The target is 8-oxo-dGTP diphosphatase.

Target sequence: MGHSTVVDELPVENVDGPVLISFERLREEGLCRLDRSVRLTGSLVVLWCAGKCLIVFNRSRQAWELPGGMLDPGESPREAAIRELDEESGQRPDTLDFAGVAQTRGAPDHRPAFLAIYRGQIASPLTFTPNDEISECAWWDPRGDLAGLFPGAAALARLCQ

Starting binder sequence: MKRLSEMSPKERREYYARKRFERKKKRFKERYEELKKKGKEKGINNLEELADKYNIYYEMLERIYA

Co-folded model of the target and the binder:
């Protein structure tokens, strides 16, 4: 049985990006029991170092985001989380814990999706090299404001401390 | 094609979005084709059955193989 904590008011509105509708804590085995009318399309990672959360700057969306992305064929949500974290930030923590499931609604088509949320922690960040997708990584203190961070991403980070 | 420095902000966003999609598309196609081969070896020739067995997202296939 998962633990549910309400920290931010949901849904988290966003002018030009995905809307966070809900976040539910559950066991990873529970992923197979999600409402099949909504696709589980991807994974996100909330990675901590010394009380700060890893965020990445997406070149195409011109916004800060949590690391993550769509599942590849045959890929589990956990495998996608590990792959996307490495690809977008160069971070390779020894373990990631399953934190829960977010339901989001994408802009502009408002298509709902489930995202699997993983949480981890590292002591010594690895070096990041910019690429075509991500221009910068940063360690964000969730008690502060950051212009350009999707509000839903900020809420998820605070929910998965 | 314009250099990045000559692009408007909108053009740069579109450029990077296209680059991101092309990279994701290439990887998706490679993995899909591998799974299709595996499926045939196991007697799976139906796309729906293949997608169920290997958790393949239909919507992405539609975007890629139009």
């Amino acid at each position: 049985m998962g633990h549910s904590t309400v920290v931010d008011e949901l849904p988290v509105e966003n002018v030009d990006g995905p809307v966070l509708i809900s976040f539910e804590r559950l066991r990873e085995e529970g992923l197979c029991r999600l409402d099949r009318s909504v696709r589980l399309t991807g994974s996100l990672v909330v990675l901590w170092c010394a009380g700060k959360c890893l965020i990445v700057f997406n070149r195409s969306r011109q916004a800060w985001e949590l690391p993550g992305g769509m599942l590849d064929p045959g890929e589990s949500p956990r495998e996608a989380a590990i792959r996307e974290l490495d690809e977008e930030s160069g971070q390779r923590p020894d373990t990631l814990d399953f934190a829960g499931v977010a339901q989001t609604r994408g802009a502009p088509d408002h298509r709902p999706a489930f995202l699997a949320i993983y949480r981890g922690q590292i002591a010594s960040p690895l070096t990041f090299t910019p690429n075509d997708e991500i221009s910068e990584c940063a360690w964000w203190d969730p008690r502060g404001d950051l212009a350009g961070l999707f509000p839903g991403a900020a809420a998820l980070a605070r929910l998965c401390q | 094609m314009k250099r990045l420095s000559e692009m408007s902000p909108k053009e740069r966003r579109e450029y990077y979005a296209r680059k991101r999609f092309e990279r994701k598309k290439k990887r998706f196609k490679e993995r899909y084709e591998e799974l299709k081969k595996k499926g045939k070896e196991k007697g799976i020739n139906n796309l729906e059955e293949l997608a169920d067995k290997y958790n393949i997202y239909y919507e992405m296939l539609e975007r890629i193989y139009a």

All structures and binding effects here are model predictions, and experiments might show otherwise.

## Candidate 1: Position 58

Changing the binder's Tyr58 to Pro, at the start of helix 3, was predicted to be neutral. The tyrosine had only grazed target Arg39, and proline made no lasting contact; elsewhere, binder Arg13 left target Ser60. Proline often fits a helix's first turn, which may explain the tolerance. The starting design remained the current lead.

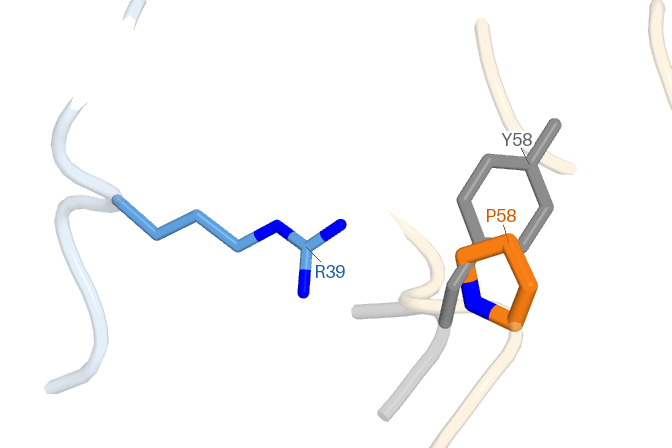
Tyr58 to Pro beside target Arg39, with the old side chain gray, the new one orange and the target's residues blue. The close-ups each come from a single predicted structure, whose polar contacts are dashed; the description keeps to bonds found in a majority of the models.

## Candidate 2: Positions 13 and 27

With Arg13 to Leu and Arg27 to Asn, both in helix 1, predicted affinity fell sharply. Arg13 had rested against target Ser60 and Gln62, while Arg27 had touched target Asp72 and formed a salt bridge with Glu87. The variant could not be placed reliably on the target. Losing a positive charge beside those acids plausibly hurt, but the two edits could not be separated.

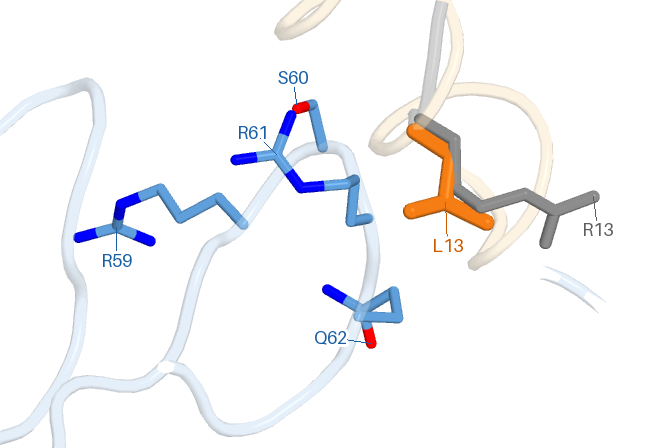
Arg13 to Leu, laid onto the earlier pose, near target Arg59, Ser60, Arg61 and Gln62.

## Candidate 3: Position 20

Arg20 to Val, in helix 1, gave a far better predicted binder. The arginine had paired with target Glu133 but also sat close to target Arg61. Valine nestled against target Asp132 and Glu133, and binder Lys24 switched its salt bridge from target Glu84 to Glu133. The small, uncharged side chain probably relieved repulsion from Arg61 while the lysine took over the ion pair. This became the current lead.

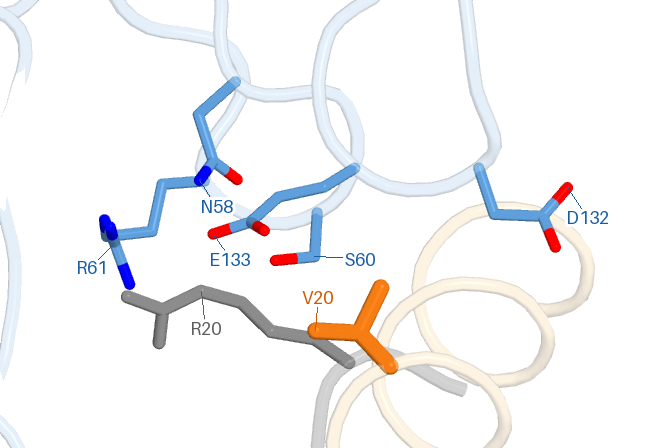
Arg20 to Val among target Asn58, Ser60, Arg61, Asp132 and Glu133.

## Candidate 4: Position 19

Next door, Lys19 to Ile left predicted affinity essentially unchanged. Isoleucine kept the lysine's contact with target Asp132 but could not keep its salt bridge. That ion pair apparently contributed little, as is common where water competes for the charges. The edit was not carried forward.

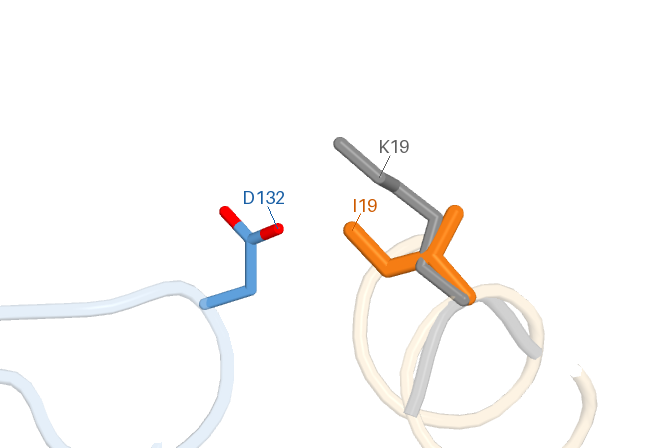
Lys19 to Ile beside target Asp132.

## Candidate 5: Position 27

The helix 1 edit Arg27 to Gln was expected to reduce affinity. In the current lead, the arginine bridged target Asp72 and Glu87, whereas glutamine found no stable partner. Attraction to these acids seems to have outweighed repulsion from nearby target Arg83, and Arg27 stayed.

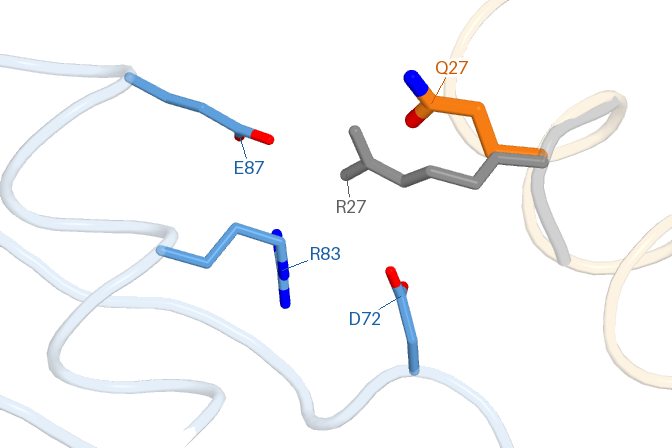
Arg27 to Gln with target Asp72, Arg83 and Glu87.

## Candidate 6: Position 55

Asn55 to Tyr, in the loop between helices 2 and 3, was predicted to be strongly deleterious. Asparagine had lightly brushed target Arg39, Leu40, Leu71, Gly74 and Glu75; tyrosine held none of them, and the binder shifted. The backbone hydrogen bond from binder Tyr54 to target Gly74 disappeared, and binder Ile56 and Tyr57 left target Pro73 and Met70, respectively. The ring was probably too bulky for this close approach.

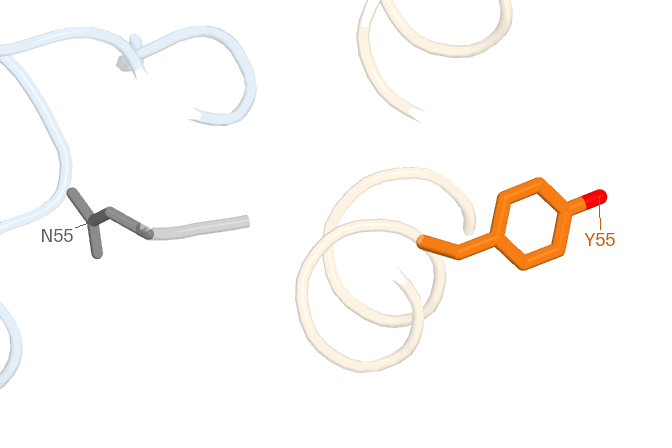
Asn55 to Tyr, with the old binder laid onto the new pose and no target residue near enough to draw.

## Candidate 7: Position 63

Changing Arg63 to Ile in helix 3 made no appreciable difference to predicted affinity. Neither side chain engaged the target consistently, so there was little to gain or lose. The current lead stood.

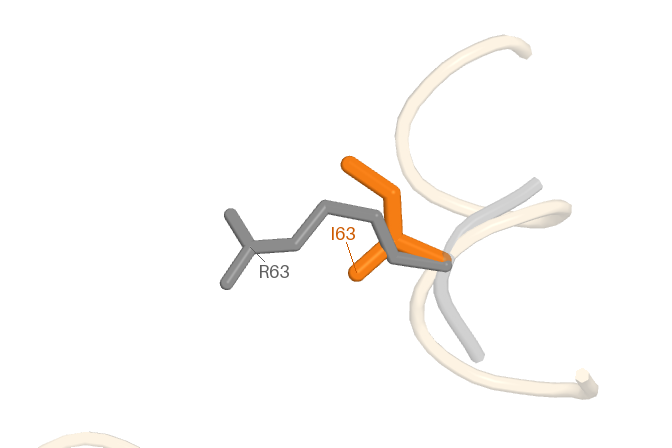
Arg63 to Ile, with no target residue near enough to draw.

## Candidate 8: Position 60

Met60 to His, also in helix 3, was predicted to be neutral. Methionine had leaned on target Met70, and histidine lay against target Pro73 instead. Binder Phe28 gained contact with target Asp72, while binder Glu59 lost its packing against target Arg111. These exchanges may have cancelled out, and methionine was retained.

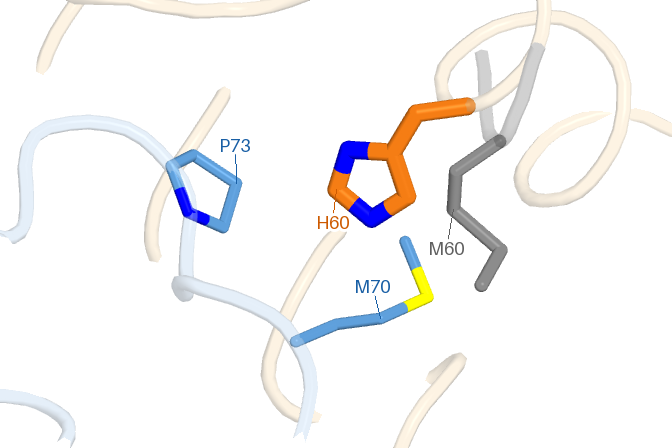
Met60 to His near target Met70 and Pro73.

## Candidate 9: Positions 31 and 32

Together, Arg31 to Val and Tyr32 to Asp in helix 1 produced a much poorer predicted binder. Arg31 had lain along target Asp72 and Pro73, hydrogen bonding to the proline's backbone, and Tyr32 had skimmed the same proline. No dependable binding arrangement emerged for the variant. Valine's side chain cannot donate that hydrogen bond, and aspartate brings negative charge toward an acidic loop; either could have contributed.

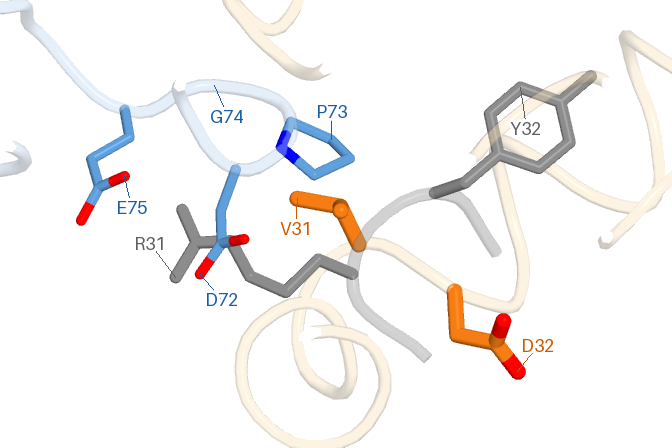
Arg31 to Val and Tyr32 to Asp, laid onto the earlier pose, beside target Asp72, Pro73, Gly74 and Glu75.

## Candidate 10: Position 17

After Ala17 to Ser in helix 1, predicted affinity held steady. Alanine's glancing contact with target Ser60 became a hydrogen bond involving the backbone. Such a bond may do little more than replace one to water, and the edit was not kept.

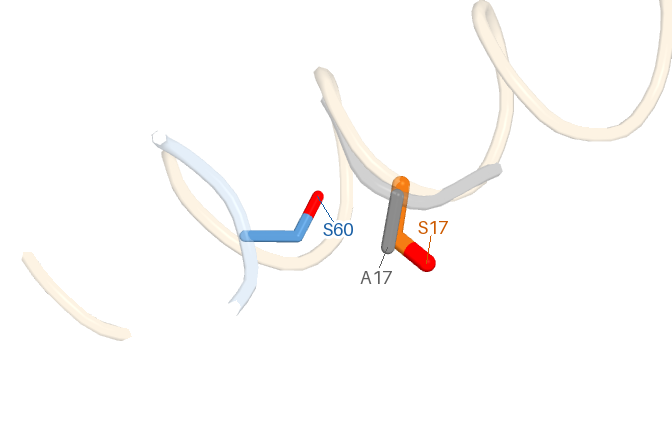
Ala17 to Ser beside target Ser60.

## Candidate 11: Positions 28 and 56

Phe28 to Leu in helix 1 came with Ile56 to Gln in the loop before helix 3, and predicted affinity fell. Leucine preserved phenylalanine's contact with target Pro73. Glutamine touched target Arg39 but lacked isoleucine's backbone hydrogen bond to it and its contact with Pro73. The binder moved, breaking the bond between its Tyr54 and target Gly74. A polar residue may have unseated the loop, although neither edit was tested alone.

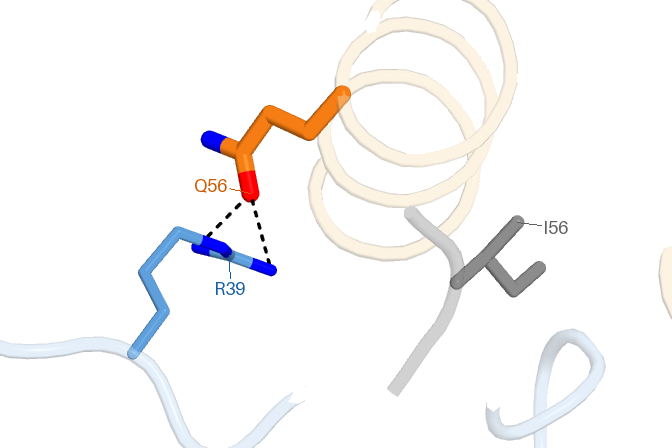
Ile56 to Gln near target Arg39, with the old binder laid onto the new pose.

## Candidate 12: Positions 13 and 16

Pairing Arg13 to Trp with Tyr16 to His in helix 1 was predicted to be deleterious. Tryptophan kept the arginine's contact with target Ser60 but not Gln62, while histidine met target Arg59 and Asp132 as tyrosine had. The lost contact or the smaller ring at 16 could have mattered, but the contacts did not settle the cause.

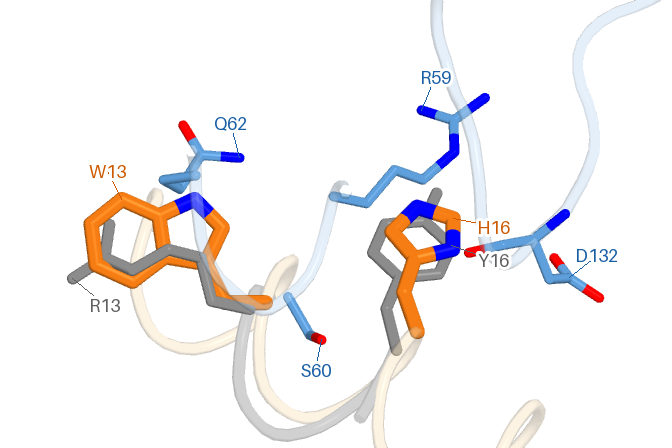
Arg13 to Trp and Tyr16 to His with target Arg59, Ser60, Gln62 and Asp132.

## Candidate 13: Position 52

Asp52 to Trp, in helix 2, gave a comparable predicted binder. Aspartate had been at the fringe of target Arg36 and Arg39, and tryptophan settled against Arg36. Aromatic contact with arginine may simply have replaced a loose charge attraction. Asp52 remained.

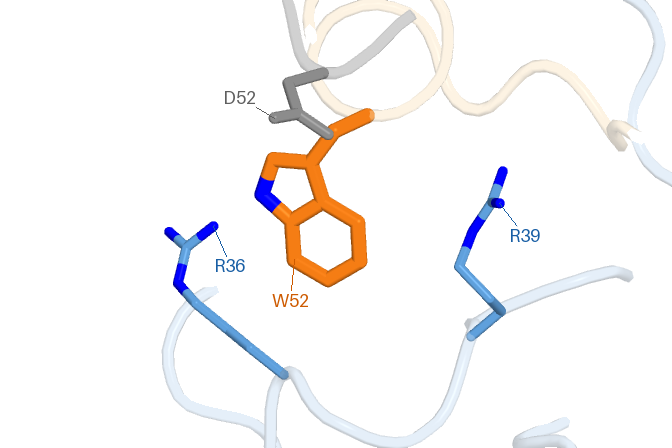
Asp52 to Trp near target Arg36 and Arg39.

## Candidate 14: Position 57

With Tyr57 to Leu, in the loop before helix 3, predicted affinity rose. Leucine kept the tyrosine's contacts with target Thr41 and Met70 and gave up Arg39, while binder Glu59 lost its salt bridge to target Arg111. Those losses did not explain the gain, but a wholly nonpolar side chain may suit this patch better than one bearing a hydroxyl. The design with Val20 and Leu57 became the current lead.

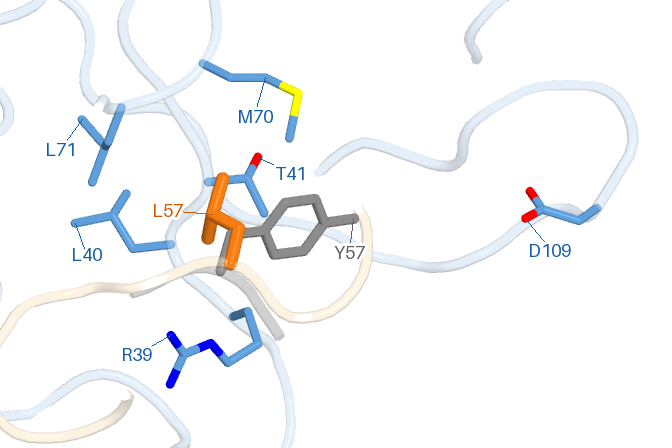
Tyr57 to Leu among target Arg39, Leu40, Thr41, Met70, Leu71 and Asp109.

## Candidate 15: Positions 7 and 57

Met7 to Leu, near the binder's amino terminus, and Leu57 to Phe were jointly predicted to be neutral. Position 7 had no lasting contact either way. Phenylalanine added target Arg39 and Leu71 to leucine's contacts without evident benefit. A ring therefore seemed acceptable here, consistent with the hydroxyl having been tyrosine's drawback. Neither edit was kept.

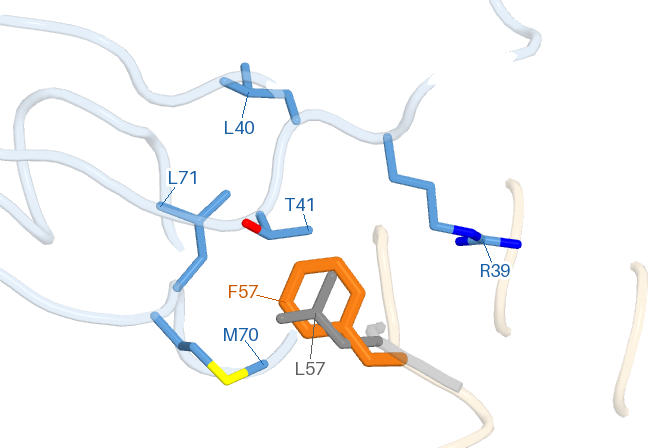
Leu57 to Phe among target Arg39, Leu40, Thr41, Met70 and Leu71.

## Candidate 16: Position 51

In helix 2, Ala51 to Asp was expected to reduce affinity. Alanine had just reached target Arg39, yet aspartate formed no salt bridge with it. Instead the binder shifted, separating its Asp52 from target Arg36, its Tyr54 from target Gly74 and its Ile56 from target Pro73. A larger, charged group was perhaps hard to accommodate so near the binder's loop.

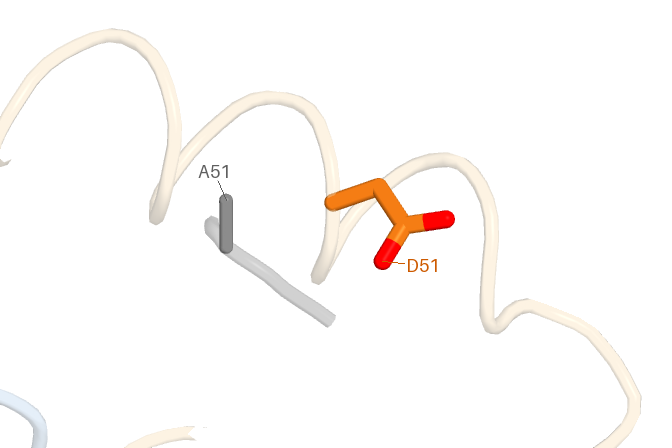
Ala51 to Asp, with the old binder laid onto the new pose and no target residue near enough to draw.

## Candidate 17: Positions 19 and 35

The helix 1 edits Lys19 to His and Leu35 to Arg yielded a far poorer predicted binder. Histidine lost the salt bridge to target Asp132 and most of the contact. Arginine extended beyond leucine's partner, target Pro73, to Gly74, whose hydrogen bond with binder Tyr54 was lost. Since isoleucine at 19 had shed the salt bridge harmlessly, crowding by Arg35 was the likelier cause, though it was not isolated.

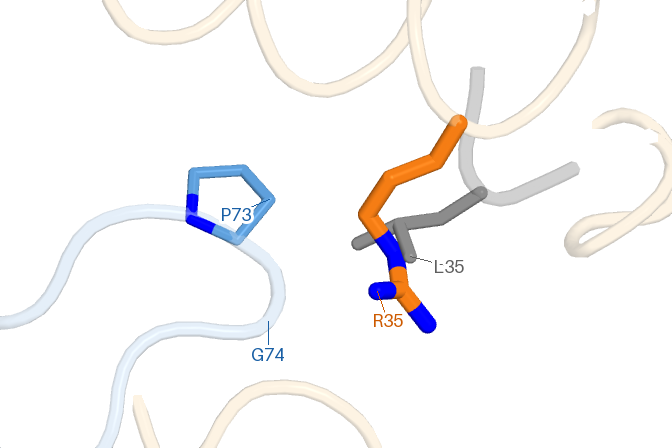
Leu35 to Arg beside target Pro73 and Gly74.

## Candidate 18: Position 63

Arg63 to Ile, now alongside Leu57, again left predicted affinity about level. Neither residue held a contact with the target, and a new salt bridge between binder Glu59 and target Arg39 brought no clear advantage. The current lead was unchanged.

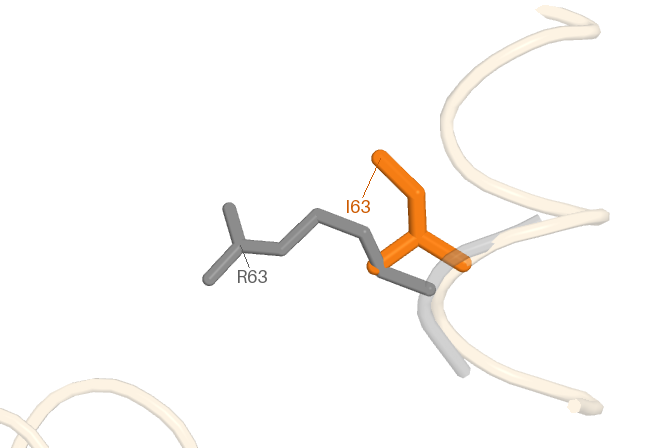
Arg63 to Ile, without any target residue in drawing range.

## Candidate 19: Positions 58 and 63

Combining Tyr58 to Pro and Arg63 to Ile in helix 3 was predicted to be beneficial. Neither old side chain had engaged the target, but proline now met target Arg39 and isoleucine reached target Met70. Binder Phe28 also spread onto target Met70 and Asp72. Binder Arg23 traded target Glu133 for Asp132, while binder Lys24 and Arg27 lost their bridges to target Glu133 and Glu87, respectively.

Each edit had been neutral alone, although proline had been tried only in the starting design. Proline may have adjusted helix 3 so that isoleucine could join the nonpolar cluster around Met70. Both edits were kept.

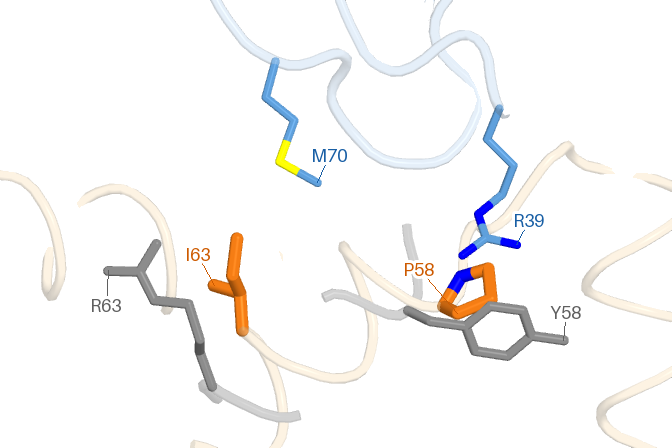
Tyr58 to Pro and Arg63 to Ile with target Arg39 and Met70.

## What this target wants

Candidate 19 was the best design overall and a far better predicted binder than the start, with a confidently modelled interface. It carried Arg20 to Val, Tyr57 to Leu, Tyr58 to Pro and Arg63 to Ile.

Final binder sequence: MKRLSEMSPKERREYYARKVFERKKKRFKERYEELKKKGKEKGINNLEELADKYNILPEMLEIIYA

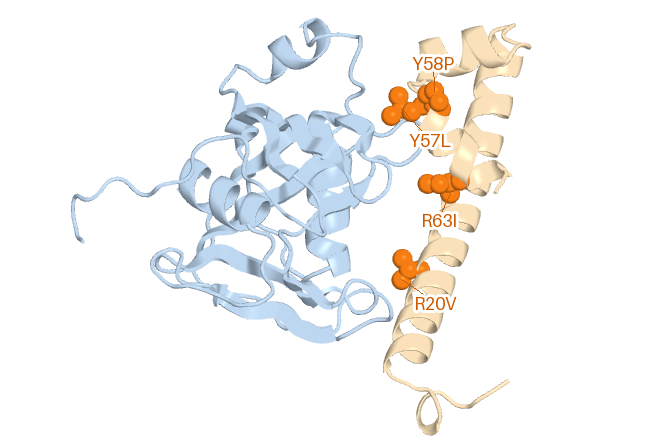
The whole final complex, with the target pale blue, the binder pale orange and side chains that differ from the start as orange spheres.

The predictions favored a largely nonpolar grip on the target's Met70 to Pro73 stretch, supplied by binder Phe28, Leu35, Met60 and Ile63. Beside it, they favored leucine or phenylalanine at 57 against target Thr41, and Pro58 in combination with Ile63. Hydrogen bonds from binder Arg31 and the Tyr54 backbone secured the target's backbone at Pro73 and Gly74. Every candidate that lost the Tyr54 bond was a poorer predicted binder, which argued against bulk at 55 and an acid at 51 and, less certainly, against arginine at 35 or a polar residue at 56.

Along helix 1, the predictions favored arginine at 27, facing target Asp72, but a small, uncharged residue at 20, where arginine had approached target Arg61. Binder Arg13, Tyr16, Arg31 and Tyr32 appeared worth preserving, though only paired edits tested them. Adding a peripheral hydrogen bond at 17 or a large ring at 52 offered no predicted gain; matching the local charge and keeping the binder's loop seated appeared to matter more.